Substitutions in a minibinder against a putative ArsR family regulator

The target is a putative ArsR family transcriptional regulator from Gordonia otitidis.

Target sequence: MKQAAEHERTGGKRSSAVTASVPSLEHRVSPDPALLGTATALFTMLSDPTRLHILWSLREEELDVGALTDAVGASRTAVSQHLAKLRFTGLVDTRREGRRIIYRLRDGHVGRVIAEALNHADHQMSGEPTHG

Starting binder: MSKLERDMKKRLEDMAKDDEPENREAIKDALKDFNKIVDDPAFSALEIFLKALEIFDRHEEKN

The two are predicted to dock like this:
């Protein structure tokens, strides 16, 4: 019998007492390979201009594929295929609204990474200081 | 199977049923290939992730 339920949150103060205010990453000599791999997967998904534009469009609103097609100026087929990849990799979530699928960012961390990348790119292209 | 791999599998299973209709064939193929490699100890979670993305790219041959 495999006891899958042993992995339960105790809700105990043991985890809280270890690092009440300190993130675990601040105390490591280097990130472990699994953390680096997960972060690399994110950047792999961000390395496409259309996917980047899709994610930017979702940062403050939820949209269906038609609205995203209009926003990024690509074919519906290309946009729906990018959205499938984004959903598979966990960067967007979906819900049904009648016959439409409504997309949203899973969390705000991705939106912040994209904003910093675009600010950096804007600085490189214009030579103007980014507005932080 | 890691949490990342379990979550990816769950998402593929859901998507095979309810993603945009034009993607469902590619998603079923991705799930099939994901299931072949998820048990292979030679592949890291990142390698499995990248392999699954390659499957989607192949099914976009006409776009």
């Amino acid at each position: 019998m495999k006891q899958a339920a042993e992995h339960e949150r105790t809700g105990g103060k043991r985890s809280s007492a270890v690092t009440a205010s300190v993130p675990s990453l601040e105390h490591r000599v280097s990130p472990d390979p699994a953390l680096l791999g997960t972060a690399t997967a994110l950047f792999t998904m961000l390395s496409d201009p259309t996917r980047l534009h899709i994610l930017w469009s979702l940062r403050e609103e939820e949209l269906d594929v038609g609205a995203l097609t209009d926003a990024v100026g690509a074919s519906r087929t290309a946009v729906s295929q990018h959205l499938a990849k984004l959903r598979f990799t966990g960067l967007v979530d979906t819900r049904r609204e009648g016959r439409r699928i409504i997309y949203r960012l899973r969390d705000g961390h991705v939106g912040r990474v994209i904003a910093e990348a675009l600010n950096h790119a804007d600085h490189q292209m214009s030579g103007e200081p980014t507005h932080g | 199977m890691s949490k990342l791999e379990r979550d990816m599998k769950k998402r593929l299973e859901d998507m095979a049923k309810d993603d945009e209709p034009e993607n469902r064939e590619a998603i079923k193929d991705a799930l099939k290939d994901f299931n072949k490699i998820v048990d292979d100890p030679a592949f890291s979670a990142l390698e499995i992730f990248l392999k699954a993305l390659e499957i989607f790219d192949r099914h976009e041959e006409k776009n």

All structures and outcomes here are computed, so every statement about binding is a prediction rather than a measurement.

1. L46V/F49R alters the binder's third helix, where Leu46 rests on target Gly37 and Thr40, and Phe49 on target Ala41, Met45 and Thr89. The pair is predicted to be harmless, with no gain, and the starting design remains the parent. Val46 meets target Ala34, while Arg49 only grazes the surface, suggesting that the aromatic contacts are dispensable here.

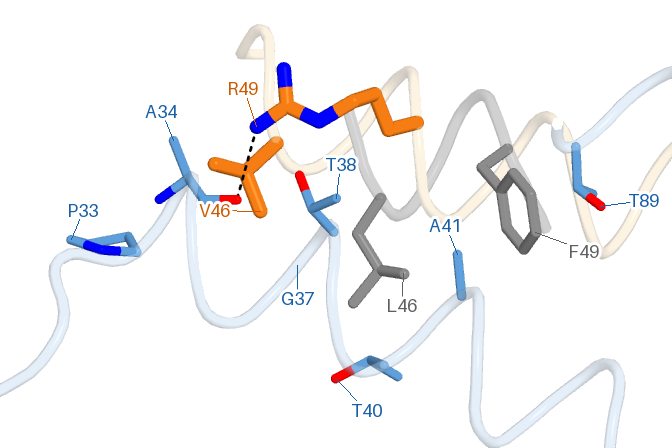
L46V/F49R near target Ala34, Gly37, Ala41 and Thr89, with old side chains gray, new ones orange and target residues blue. Each close-up shows one of several predicted models, with close polar atoms joined by dashes; some don't hold up in repeat predictions, and the text doesn't count them.

2. N63M replaces the binder's last residue, which only brushes target Thr77 and Gln81. The modelled interface improves, and this variant becomes the parent. Met63 lies against Gln81, perhaps helped by its longer, nonpolar side chain. Elsewhere, binder Asn23 gains a hydrogen bond to target Ser80, so the benefit may be partly indirect.

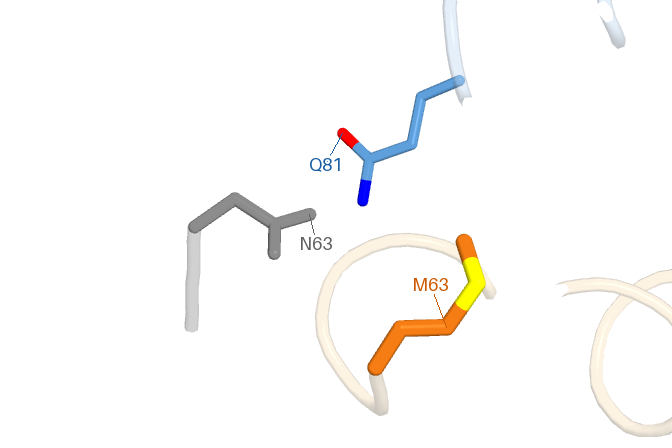
N63M beside target Gln81, with the old binder laid onto the new pose.

3. D18T changes a binder loop aspartate that forms a salt bridge with target Arg87. The score is essentially unmoved, and the parent stays. Thr18 hydrogen-bonds to Arg87 while binder Asp14 takes up a salt bridge with it, which may compensate for the missing charge.

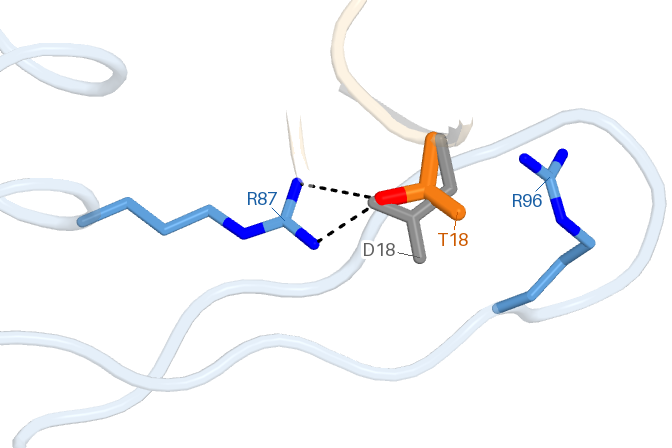
D18T with target Arg87 and Arg96.

4. L46V/A52I changes two residues of the binder's third helix: Leu46, against target Gly37, Thr40 and Ala41, and Ala52, against target Phe88. The variant is superior by the score, and both substitutions are carried forward. Val46 retains only Gly37, while Ile52 still meets Phe88. The larger branched side chain plausibly covers that ring better, although this pair alone cannot assign the credit.

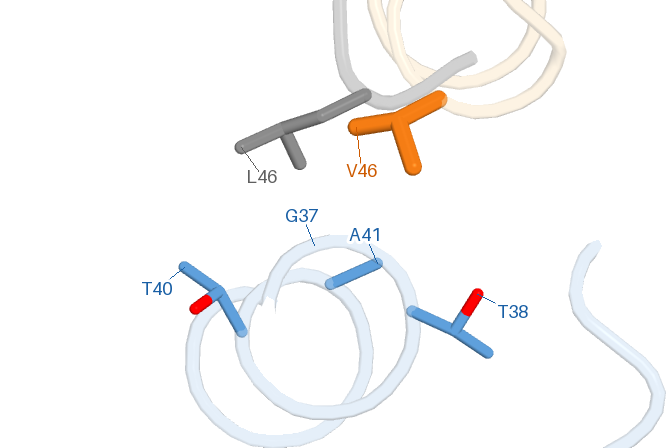
L46V with target Gly37, Thr38, Thr40 and Ala41.

5. R11Y/D57L replaces two charged binder residues. Arg11, in the first helix, lies against target Phe88 and Gly90 and hydrogen-bonds to the Phe88 backbone; Asp57, in the third, pairs with target Lys85. The modelled interface deteriorates sharply, and the variant is dropped. Tyr11 bonds to target Arg106 instead, and Leu57 touches Lys85 without balancing its charge. Losing either original polar interaction could be responsible.

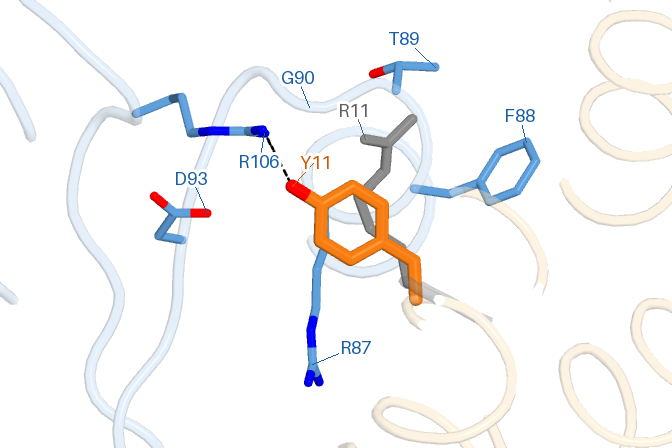
R11Y with target Phe88, Gly90 and Arg106.

6. V46S puts a small polar residue where the binder's valine touches target Gly37. Predicted affinity holds steady, and the parent is retained. Ser46 makes only glancing contact with target Ala34, so the nonpolar contact at this position appears to contribute little.

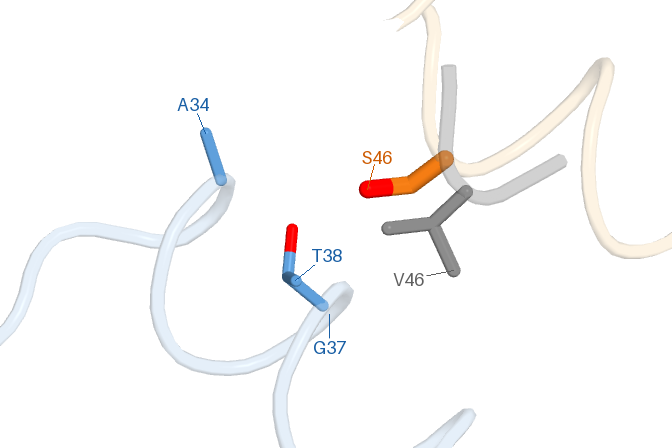
V46S with target Ala34, Gly37 and Thr38.

7. F49V/F56I exchanges two rings on the binder's third helix for branched side chains. Phe49 contacts target Ala41, Phe88 and Thr89, and Phe56 covers target Ala84, Lys85 and Phe88. The pair is expected to reduce affinity and is not kept. Val49 scarcely reaches the target, and Ile56 retains only Lys85. Thinner packing around Phe88 is a likely cause; the earlier tolerance of Arg49 points tentatively to position 56.

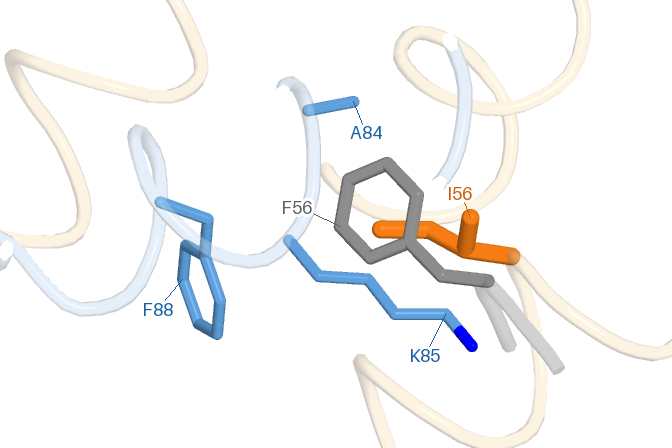
F56I with target Ala84, Lys85 and Phe88.

8. N23Q/F56Y lengthens Asn23 in the binder's second helix, which bonds to the target's Ser80 backbone and touches Ala84, and adds a hydroxyl to binder Phe56, over target Ala84, Lys85 and Phe88. By the score this variant is inferior, so the parent stands. Tyr56 keeps the same neighbors, and Gln23 adds hydrogen bonds to target Ser80 and Tyr103. Binder Asp19 loses its salt bridge to target Arg87, but Asp18 gains one, leaving no clear explanation in the contacts.

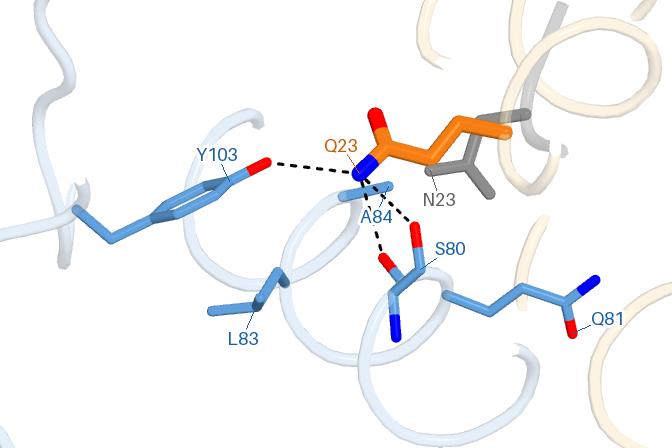
N23Q with target Ser80, Ala84 and Tyr103.

9. R11D reverses the charge of the binder arginine that touches target Gly90 and bonds to the Phe88 backbone. The substitution is predicted to be very harmful and is rejected. Asp11 hardly reaches Phe88. An acid might seem suited to a site near target Arg106, but aspartate is short and cannot donate a hydrogen bond to a backbone carbonyl. Arginine's reach and donor groups probably matter more than the neighboring charge.

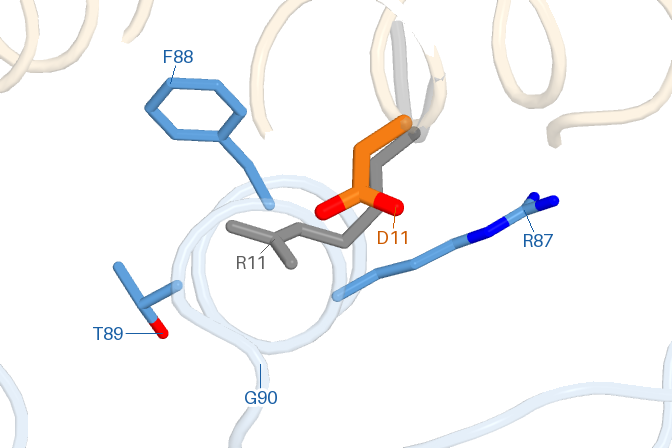
R11D with target Arg87, Phe88, Thr89 and Gly90.

10. L12E/E22S alters binder Leu12, which sits against target Phe88 from the first helix, and binder Glu22, which pairs with target Arg76 and touches Ser80 from the second. The variant is far inferior by the score and is discarded. No reliable pose emerges, so its contacts cannot be read. Placing a charge beside the Phe88 ring, removing a salt bridge, or both could explain the decline.

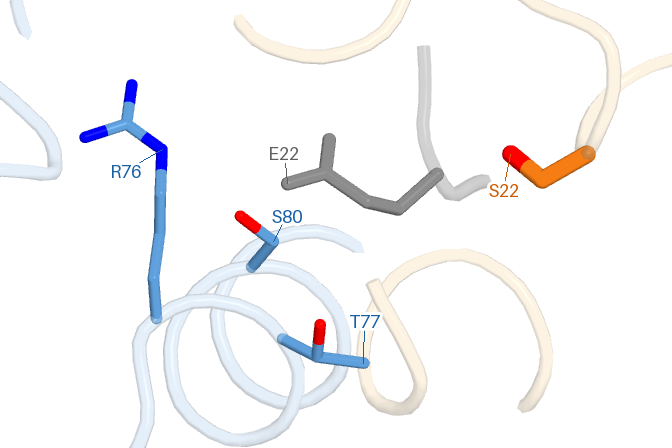
E22S with target Arg76, Thr77 and Ser80, the variant laid onto the earlier design's pose.

11. V46L/M63N restores two starting residues of the binder. In the parent, Val46 touches target Gly37, while Met63 now only skims target Thr77 and Gln81. The modelled interface neither improves nor deteriorates, and the parent is kept. Leu46 also meets Gly37, and Asn63 has no lasting contact. This variant differs from the start only by A52I yet matches the parent, which supports Ile52 as the main source of the gain so far.

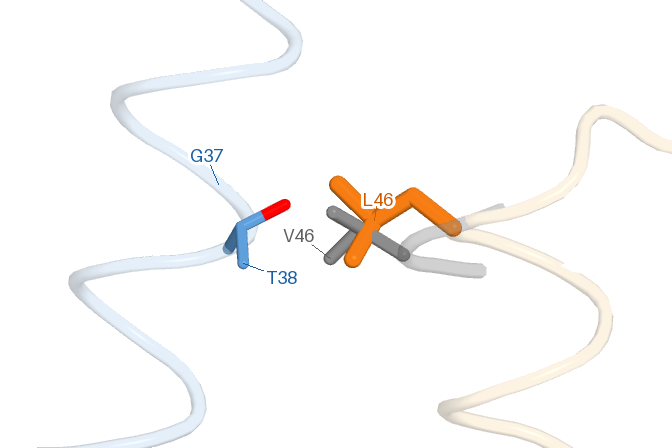
V46L with target Gly37 and Thr38.

12. F49L/L50Y changes neighbors on the binder's third helix. Phe49 touches target Ala41, Phe88 and Thr89, whereas Leu50 has no consistent partner. The pair is expected to enhance affinity, and it enters the parent. Leu49 keeps only Ala41, but Tyr50 lies against target Ala41 and Thr44, hydrogen-bonding to the former's backbone and to the latter. A ring bearing a hydroxyl seems well matched to this partly polar patch, though neither substitution is tested alone.

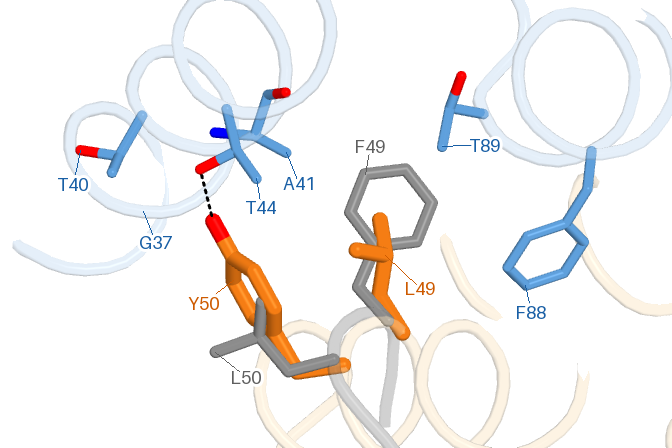
F49L/L50Y with target Ala41, Thr44, Phe88 and Thr89.

13. R11P/E20M replaces binder Arg11, at target Phe88 and Gly90, and binder loop residue Glu20, which touches target Val65 and Ser80, pairs with Arg76 and hydrogen-bonds to Tyr103. The modelled interface deteriorates, and neither substitution is adopted. Pro11 loses steady contact and may disturb its helix. Met20 lies against target Val65 and Ile101 but cannot reproduce the carboxylate's polar bonds. Either change could account for the loss.

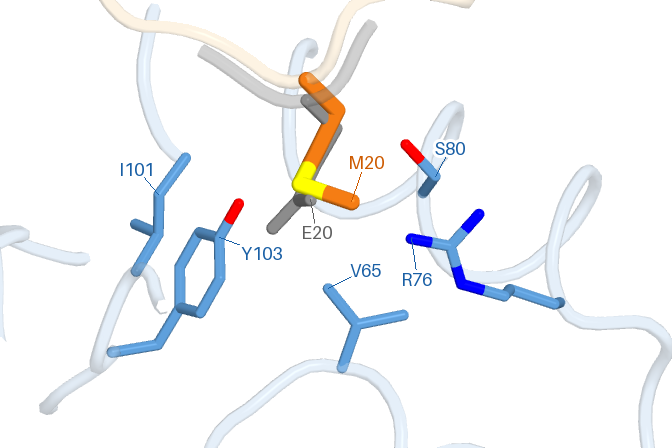
E20M with target Val65, Arg76, Ile101 and Tyr103.

14. D18L/I52V alters binder Asp18, now paired with target Arg96 and bonded through its backbone to Arg87, and trims binder Ile52 beside target Phe88. These changes are predicted to be harmless but no better, so the parent continues. Leu18 keeps the backbone bond and rests on target Arg96 and Ile101, perhaps trading charge pairing for nonpolar contact. Val52 still reaches Phe88.

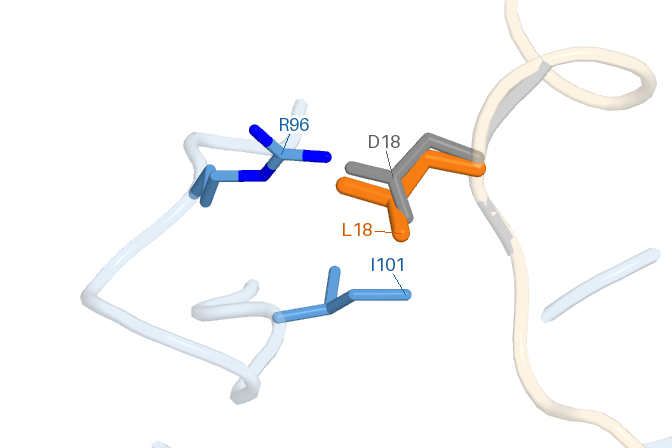
D18L with target Arg96 and Ile101.

15. N23H introduces an imidazole where the binder's asparagine bonds to the target's Ser80 backbone and touches Ala84. The score is about level, and Asn23 stays. His23 preserves both contacts and adds a hydrogen bond to Ser80, while binder Glu22 loses its salt bridge to target Arg76. The gain and loss may cancel.

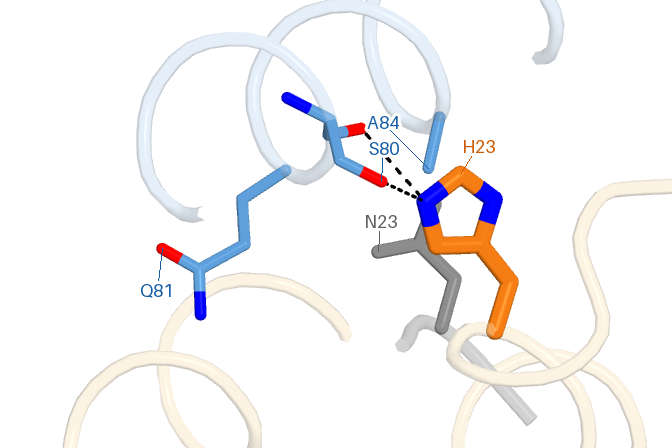
N23H with target Ser80, Gln81 and Ala84.

16. E60Q neutralizes a glutamate in the binder's tail that touches target Gln81 and pairs with Lys85. Expected affinity is much the same, and the parent is unchanged. Gln60 hydrogen-bonds to target Gln81, His82, Lys85 and the Ala78 backbone. These bonds may simply replace the salt bridge without adding to its worth.

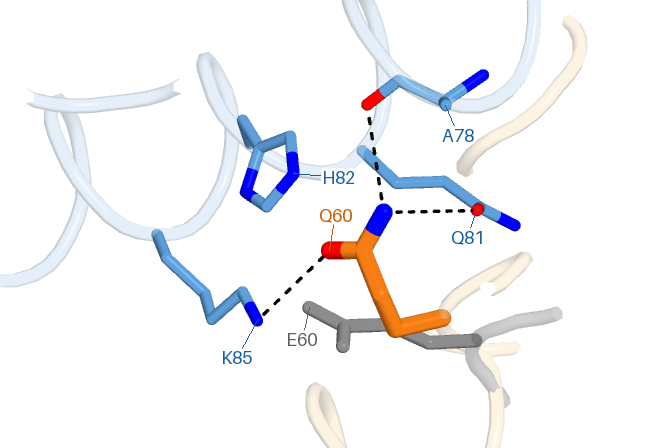
E60Q with target Ala78, Gln81, His82 and Lys85.

The best design overall is variant 12, which carries L46V/F49L/L50Y/A52I/N63M. It is far superior to the start by the score, and its interface is predicted with confidence.

Final binder: MSKLERDMKKRLEDMAKDDEPENREAIKDALKDFNKIVDDPAFSAVEILYKILEIFDRHEEKM

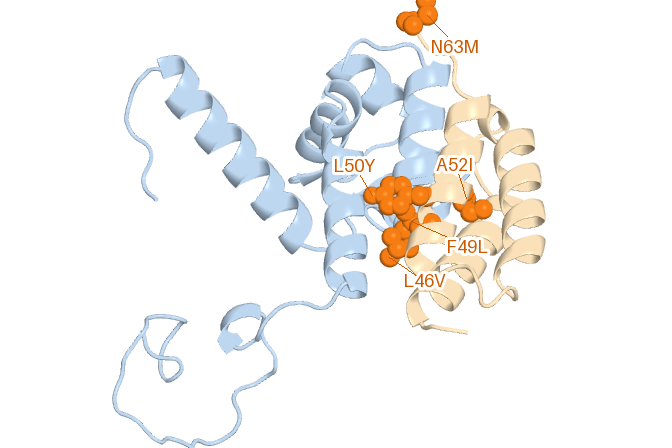
The final complex, with the target pale blue, the binder pale orange and side chains that differ from the start as orange spheres.

The predictions favor a nonpolar enclosure for target Phe88, formed by binder Met8, Leu12, Met15, Ile52, Leu53 and Phe56. A branched hydrophobic residue appears preferable to alanine at position 52. At the edge of this cluster, binder Arg11 reaches the Phe88 backbone, and every variant replacing it fares worse. Tyr50, introduced with Leu49, extends the interface to target Ala41 and Thr44 through both packing and hydrogen bonds.

Around this core, the favored design sets binder acids against target bases: Asp19 at Arg87, Glu20 and Glu22 at Arg76, and Asp57 at Lys85. Binder positions 18, 46 and 60 are more permissive, position 23 accepts asparagine or histidine, and Met63 appears dispensable once Ile52 is present.

The clearest thing to avoid is an acid in place of Arg11. Replacing Leu12, Phe56, Glu20, Glu22 or Asp57 also looks risky, although each is changed only alongside another substitution. Extra hydrogen bonds do not by themselves promise higher predicted affinity.